# Side-chain swaps in a nanobody against a DUF4158 protein

The target is a DUF4158 domain-containing protein, or possibly one domain of it. Its binding site is mostly helical and mixes hydrophobic side chains with polar and charged ones, many of them acidic.

Target sequence: MAVEFLSDQQAAQYAAFNGAPSRAELERYFFLDDSDLEKVQAKRRAHNRLGFAVQLTSVRYLGRFMPDPRQVPAEVAEYLAEQLGIADPSCLKEYGERDGTARAHAGEIQEAGAGVTSPRCGTS

Starting nanobody (VHH): QVQLQESGGGLVQAGGSLRLSCTTSGHTFGIPLVSWFRQAPGEEREFVGAIRVLRDSTDYADSVKGRFTISRDNAKNTFYLQMNSLKTEDTAVYYCARPRMPNDYGDVTVWGQGTQVTVSS

Computed backbone of the complex, before any changes:
């Protein structure tokens, strides 16, 4: 794999993921079970469903919310989009902080996990 | 809640072929993980194979590998078990199933009702 120079923001996101998750890690941490799908389905627009799913699974994998939830490896976006029947995972770019939706979703995820296992799960 | 319905079972001669279908319903998204099991009379339920959303990756039990193929339709609501070169030991009730997670195909949240396959010599 060729080494590429990244912006400071991109480097921070890749350092958090420490590269793309392996196939085994995708299936362990980014598979949406039936409970997850119920929460995701409540979102009306495809980019909001995908953005919510990214935040939900990334918190489980990383143990923390990302500053920009759109900054994930392509493999993560593709795997989640496939599970959600979203043909074009690039719709994730429309998942914006402008309208506060991403912050509201993060709050929802945090509340749903309040009585559940720790979100700390790293691979670095 | 997801529901699964098998069809396509019947009587077939050894060396023959049969295609089973698993029709899924009660969901908004396509089902990302389906497994097939079978149970002969007096035997424990036995894994046959599975298909996962990740590039339609499949796994098979050694006893059926090369003879059975799992696939799905483009709408992701019907799954197929194509059974070729059938043997009398393939006689069983065949079930499609929804595993909870892809790391344990036997941890099943939903079973179908089953369809009988009988292979005569």
């Amino acid at each position: 794999m060729a080494v590429e120079f990244l912006s400071d923001q991109q480097a921070a996101q890749y350092a958090a993921f420490n590269g793309a998750p392996s196939r085994a890690e995708l299936e362990r941490y980014f598979f949406l079970d039936d409970s997850d799908l119920e929460k995701v389905q409540a979102k009306r627009r495809a980019h909001n469903r995908l953005g919510f799913a990214v935040q939900l699974t990334s918190v489980r994998y990383l143990g923390r919310f990302m500053p920009d939830p759109r900054q994930v490896p392509a493999e993560v976006a593709e795997y989640l989009a496939e599970q959600l029947g979203i043909a074009d995972p690039s719709c994730l770019k429309e998942y914006g902080e402008r309208d506060g939706t991403a912050r509201a979703h993060a709050g929802e995820i945090q509340e749903a996990g309040a009585g559940v296992t720790s979100p700390r799960c790293g691979t670095s | 809640q997801v529901q699964l319905q098998e069809s396509g079972g019947g009587l077939v001669q050894a060396g023959g072929s049969l295609r089973l279908s698993c029709t899924t319903s009660g969901h908004t998204f396509g089902i990302p993980l389906v497994s097939w099991f079978r149970q002969a009379p007096g035997e424990e339920r036995e894994f046959v194979g599975a298909i996962r959303v990740l590039r339609d990756s499949t796994d098979y039990a050694d006893s059926v590998k090369g003879r059975f193929t799992i696939s799905r339709d483009n709408a992701k609501n019907t799954f197929y078990l194509q059974m070729n070169s059938l043997k009398t030991e393939d006689t069983a009730v065949y079930y499609c199933a929804r595993p909870r997670m892809p790391n344990d195909y036997g941890d099943v949240t939903v079973w179908g009702q089953g369809t009988q396959v009988t292979v005569s010599s």

Every structure and binding outcome described here comes from computational prediction, not measurement. Residues are numbered sequentially along each chain, not by an antibody scheme. Each candidate makes one or more swaps in the current lead, the best binder so far; CDR1, CDR2 and CDR3 are its binding loops.

## 1. F29Y

Q: What happens when the binder's Phe29, in CDR1, becomes tyrosine?

A: Predicted affinity is far lower. Phe29 rests against the target's Leu37, Gln41, Arg49 and Leu84, whereas the tyrosine candidate has no reliable bound arrangement. Tyrosine adds only a hydroxyl, which suggests that this partly hydrophobic patch lacks the room or a hydrogen-bond partner for it.

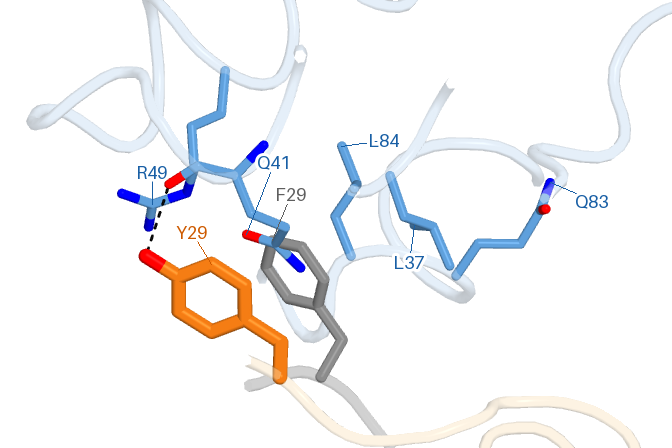
F29Y, with the old side chain in gray, the new one in orange, and target residues Leu37, Gln41, Arg49, Gln83 and Leu84 in blue. Dashes in these pictures mark polar contacts in a single prediction; the discussion ignores those that don't recur across predictions.

## 2. M101N

Q: How does asparagine compare with Met101 in the binder's CDR3?

A: The swap is expected to reduce affinity. Met101 lies against the target's Phe31, and with asparagine the binder cannot be placed with confidence. A short, polar amide probably covers an aromatic ring less well than methionine's long, nonpolar chain.

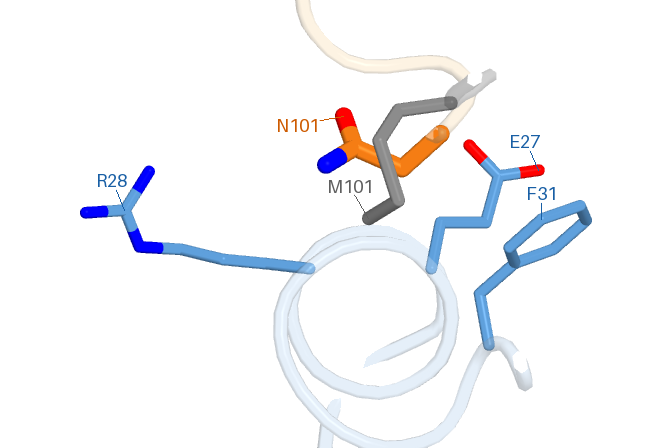
M101N beside target residues Glu27, Arg28 and Phe31.

## 3. F29H/V53Y

Q: What follows from pairing histidine at binder position 29 with tyrosine at 53, in CDR2?

A: This candidate is less likely to bind, by the model. His29 keeps the target's Gln41 but loses Leu37, Arg49 and Leu84. Tyr53 still meets the target's Glu82 and Gln83 but gives up valine's contact with Tyr79. The target's Glu82 also loses its salt bridge to binder Arg72 and its like-charge approach to binder Asp56. Reduced hydrophobic packing is a plausible cause, though the swaps cannot be judged separately.

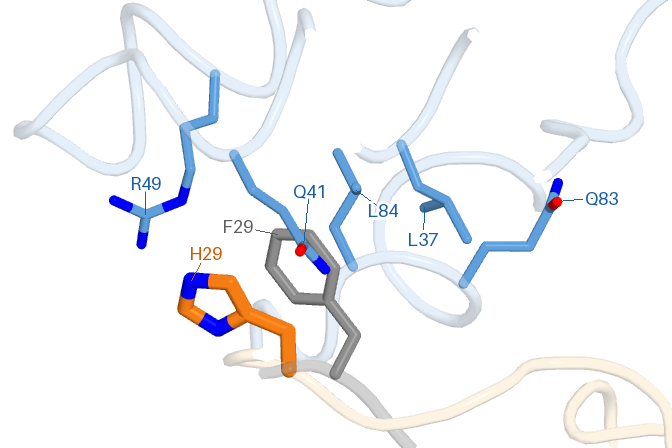
F29H among target residues Leu37, Gln41, Arg49, Gln83 and Leu84.

## 4. R100L

Q: What does leucine do in place of the binder's Arg100, in CDR3?

A: It is predicted to destabilize the complex severely. Arg100 only grazes the target's Phe31 and Asp33, yet no dependable pose emerges with leucine. These slight contacts do not explain so large a loss.

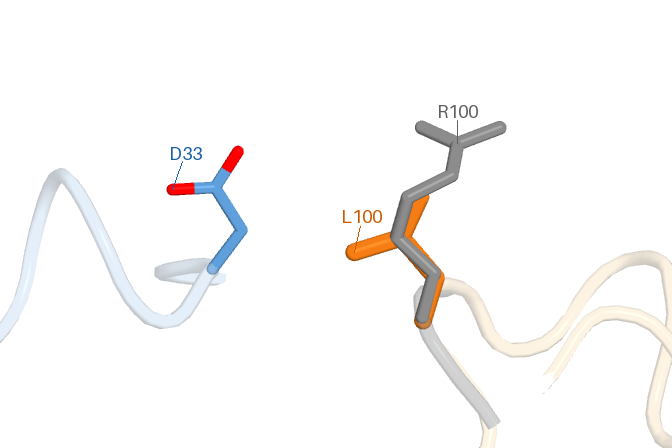
R100L, overlaid on the earlier design's pose, near target Asp33.

## 5. S57H/P102L

Q: How does the binder fare with histidine for Ser57 in CDR2 and leucine for Pro102 in CDR3?

A: By the model, it is much less likely to bind. In the current lead, Ser57 hydrogen-bonds to the target's Arg23, and Pro102 sits against the target's Glu27 and Phe31. The candidate's placement is uncertain. Both new side chains are larger, and removing proline frees the backbone, so either swap could be responsible.

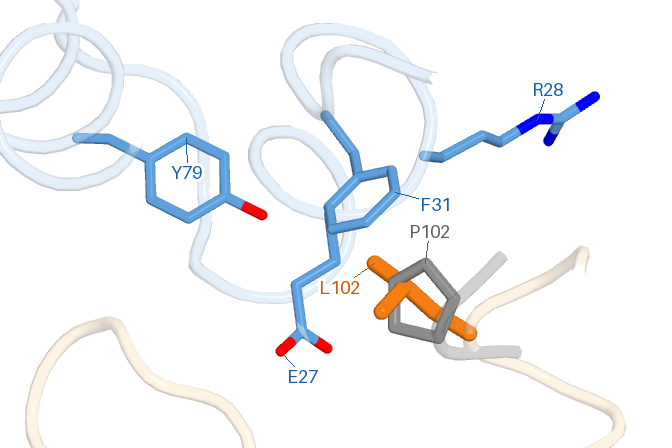
P102L, superimposed on the earlier pose, with target residues Glu27, Arg28, Phe31 and Tyr79.

## 6. F29M

Q: What is the effect of methionine at binder position 29?

A: It is expected to reduce affinity sharply. Phenylalanine's fit against the target's Leu37 and Leu84 gives way to no convincing complex. Since methionine is also hydrophobic, the patch seems to need the ring's flat, rigid shape as well.

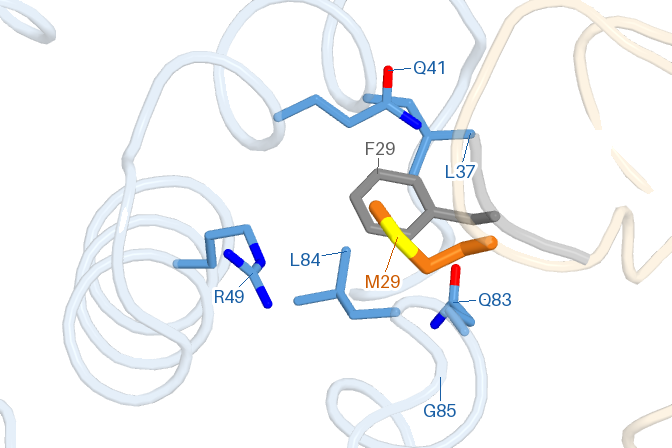
F29M with target residues including Leu37, Gln41, Arg49 and Leu84.

## 7. F29K

Q: What if the binder's Phe29 becomes lysine?

A: Predicted affinity is much lower, and the starting design remains the current lead. No trustworthy pose is found. Lysine removes the ring and would bring a positive charge close to the target's leucines and Arg49, probably a poor match for both.

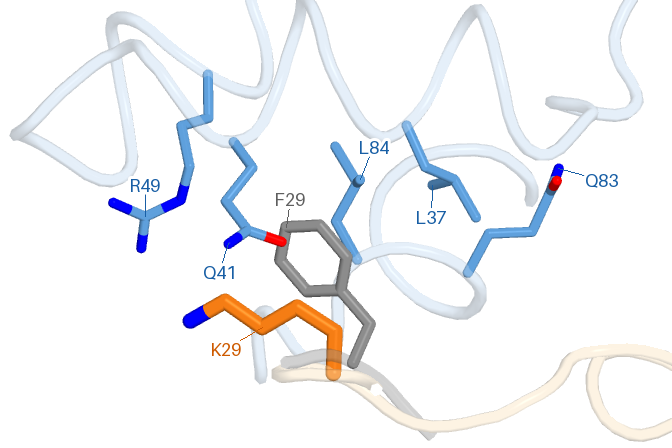
F29K, laid onto the earlier pose, near target residues Leu37, Gln41, Arg49 and Leu84.

## 8. R55H

Q: How does histidine compare with Arg55 in the binder's CDR2?

A: The swap is predicted to stabilize the complex, and this candidate becomes the current lead. Arg55 has no consistent partner, while His55 makes a backbone hydrogen bond with the target's Glu82. Binder Val53 gains a backbone hydrogen bond with target Arg23, although binder Leu54 loses contact with that arginine and binder Arg72 loses its salt bridge to Glu82. A compact, mostly neutral side chain may let the loop settle differently against the target.

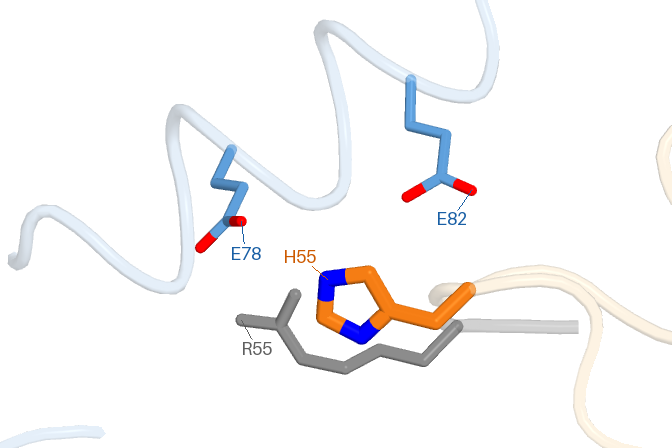
R55H beside target residues Glu78 and Glu82.

## 9. V53T/R98G

Q: With R55H carried forward, what comes of threonine at binder position 53 and glycine at 98, in CDR3?

A: Together they are expected to reduce affinity greatly. Besides its backbone bond, Val53 packs against the target's Phe31, Tyr79, Glu82 and Gln83, while Arg98 forms a salt bridge with target Asp34. The candidate has no well-defined pose. Glycine cannot make that bridge and may loosen the loop, but threonine's share in the loss is unknown.

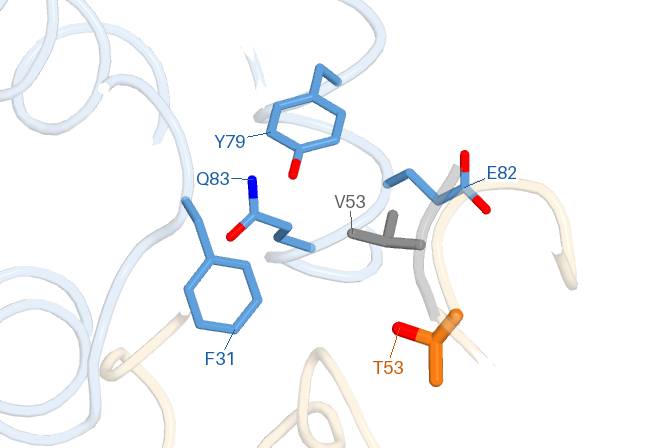
V53T, overlaid on the earlier pose, among target residues Phe31, Tyr79, Glu82 and Gln83.

## 10. P102R

Q: What happens when arginine replaces the binder's Pro102?

A: The model makes this candidate far less likely to bind. Proline fits against the target's Glu27 and Phe31, and arginine yields no credible arrangement, despite the nearby acid it might pair with. The position seems to favor a compact, rigid residue, which is also consistent with candidate 5.

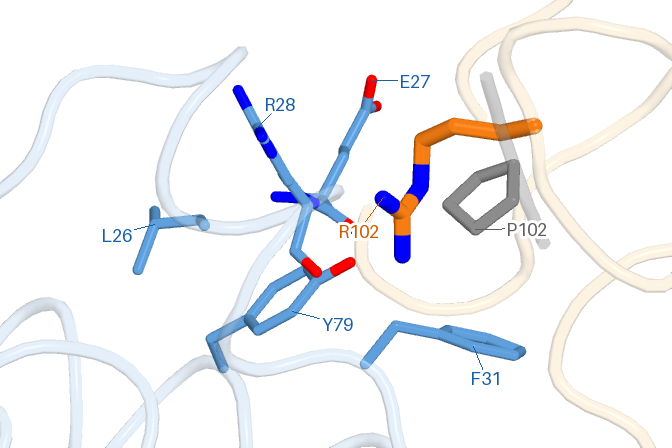
P102R, superimposed on the earlier pose, with target residues including Glu27, Arg28 and Phe31.

## 11. R98H

Q: What does histidine do in place of the binder's Arg98?

A: It is predicted to destabilize the complex strongly. Arginine reaches the target's Asp34, whereas the histidine candidate cannot be positioned reliably. Histidine is shorter and mostly uncharged, so loss of the salt bridge is the likely cause, and may contribute in candidate 9 too.

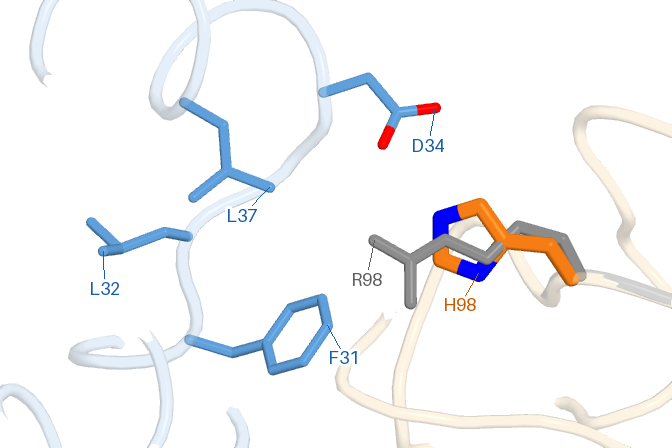
R98H, laid onto the earlier pose, near target residues Phe31, Leu32, Asp34 and Leu37.

## 12. T109I

Q: How does the binder respond to isoleucine for Thr109, in CDR3?

A: Its predicted affinity is far lower. Thr109 only brushes the target's Asp34, yet isoleucine leaves the bound arrangement unresolved. The contacts do not account for this; added bulk or the missing hydroxyl might disturb the loop.

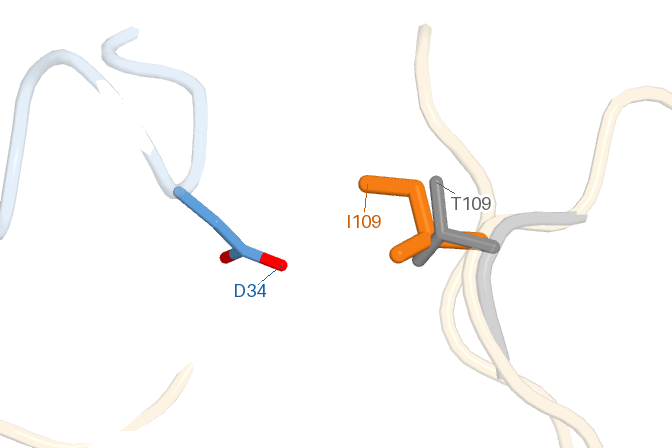
T109I, overlaid on the earlier pose, beside target Asp34.

## 13. T28S

Q: What if the binder's Thr28, in CDR1, becomes serine?

A: The swap is expected to reduce affinity. Both residues hydrogen-bond to the target's Gln41, and binder Phe29 even gains contact with target Val40, so the contacts offer no clear reason. Threonine's methyl group may help hold the loop's shape.

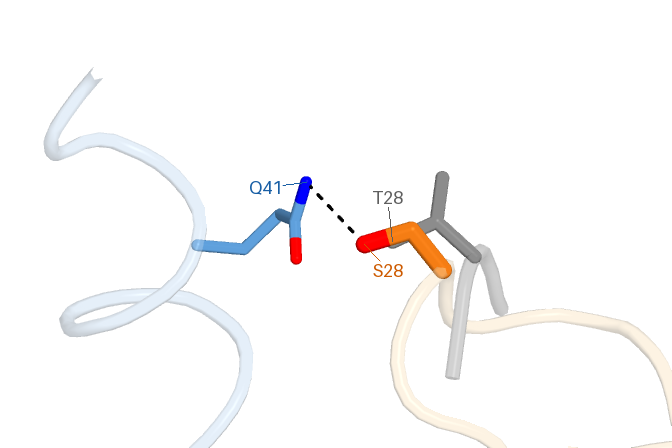
T28S next to target Gln41.

## 14. D56E

Q: What follows from lengthening the binder's Asp56, in CDR2, to glutamate?

A: Predicted affinity is essentially unchanged, and the swap is not kept. Asp56 sits near the like charge of the target's Glu82. Glu56 makes only glancing contact there, and binder Leu54 again meets target Arg23. The negative charge remains, which may be why the rearrangement matters little.

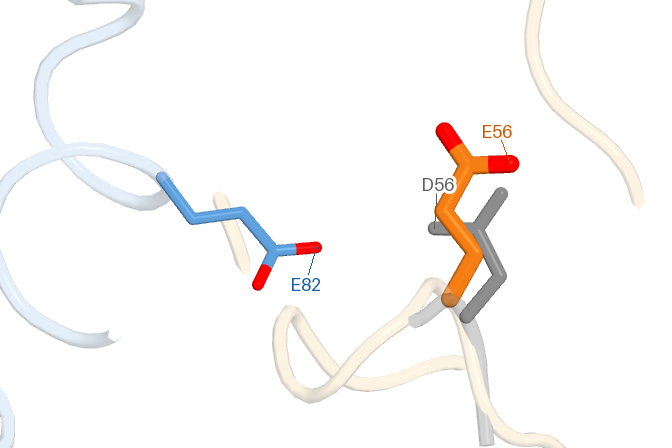
D56E next to target Glu82.

## 15. V53S/T109S

Q: How does the binder fare with serine at both 53 in CDR2 and 109 in CDR3?

A: Predicted affinity is higher, making this the current lead, with R55H retained. Ser53 gives up valine's packing and its backbone bond to target Arg23, and only skims the target's Tyr79 and Glu82. Ser109, like threonine, hardly reaches target Asp34.

The binder shifts, however. Its Gly30 gains a backbone-to-backbone hydrogen bond with target Gln83, its Pro32 packs against the same glutamine, and its Leu54 reaches target Leu26. Binder Arg52 also escapes the like charge of target Arg23. Smaller side chains may permit a better overall fit, though neither swap can take the credit alone.

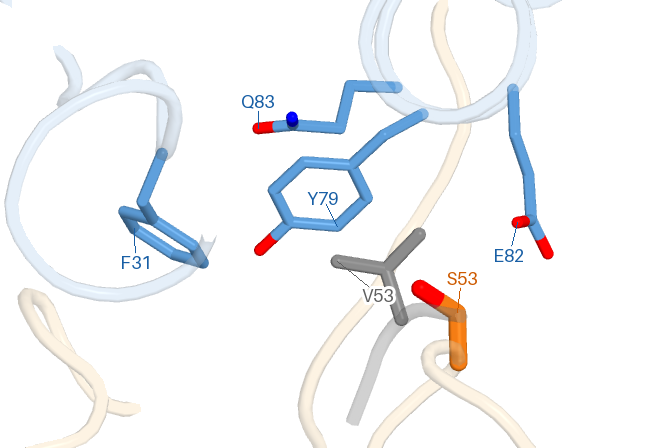
V53S among target residues Phe31, Tyr79, Glu82 and Gln83.

## 16. R52N/L54V

Q: What is the effect of asparagine for Arg52 and valine for Leu54 in the binder's CDR2?

A: The pair is predicted to destabilize the complex. Arg52 packs against the target's Glu27 and forms a salt bridge with it, while Asn52 merely grazes that residue and target Arg23. Val54 keeps the target's Tyr79 and adds Glu82, but loses Leu26 and Glu27. Binder His55 gains contact with Tyr79, apparently too little to offset the lost charge and reach.

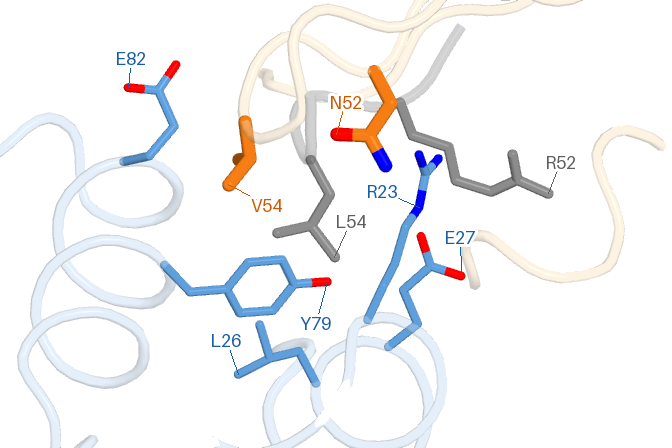
R52N/L54V with target residues Arg23, Leu26, Glu27, Tyr79 and Glu82.

## 17. F29L/L54I

Q: What comes of leucine at binder position 29 together with isoleucine at 54?

A: This candidate is far less likely to bind, by the model. Leu29 keeps phenylalanine's target partners, Leu37, Gln41 and Leu84. Ile54 retains the target's Leu26, Glu27 and Tyr79 and adds Arg23. Binder Gly30 and Ser53 gain hydrogen bonds to target Glu82, while binder Thr28 loses its bond to Gln41. These contacts hardly explain the size of the loss. The missing ring would fit the other results at position 29, but its effect is not isolated here.

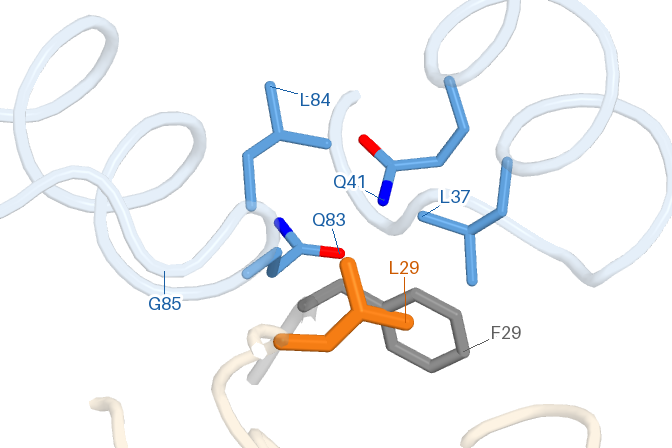
F29L among target residues Leu37, Gln41, Gln83, Leu84 and Gly85.

## What the target wants from a binder

The best design overall is candidate 15, which carries V53S/R55H/T109S relative to the start. Its predicted affinity is far higher than the starting design's, and its interface is modelled with moderate confidence.

Final sequence: QVQLQESGGGLVQAGGSLRLSCTTSGHTFGIPLVSWFRQAPGEEREFVGAIRSLHDSTDYADSVKGRFTISRDNAKNTFYLQMNSLKTEDTAVYYCARPRMPNDYGDVSVWGQGTQVTVSS

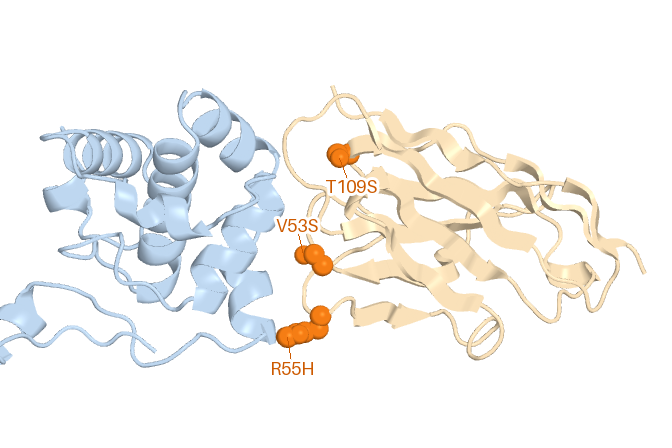
The whole final complex, with the target in pale blue, the binder in pale orange, and the side chains changed by V53S/R55H/T109S as orange spheres.

The predictions favor closely fitted hydrophobic contacts. The binder's Phe29 lies against the target's Leu37, Gln41 and Leu84, and every candidate that replaces it fares worse. Binder Pro32, Leu33, Met101 and Pro102 gather around target Phe31, while binder Leu54 spans the target's Leu26, Glu27 and Tyr79.

They also favor arginines facing the target's acids: binder Arg52 with Glu27, Arg98 with Asp34, and framework Arg72 with Glu82, a bridge present again in the final design. Hydrogen bonds join binder Thr28 to target Gln41 and the backbone of binder Gly30 to that of target Gln83. Histidine is preferred at binder position 55, where it ends up against target Arg23, as are serines at 53 and 109 taken together.

The predictions argue against polar or flexible substitutes for the binder's Phe29, a short polar residue at 101, bulky residues at 102, and removing the charge at 98. They also favor keeping Thr28 and Arg100 and avoiding isoleucine at 109: a conservative swap, or one at a position with little target contact, can still lower predicted affinity.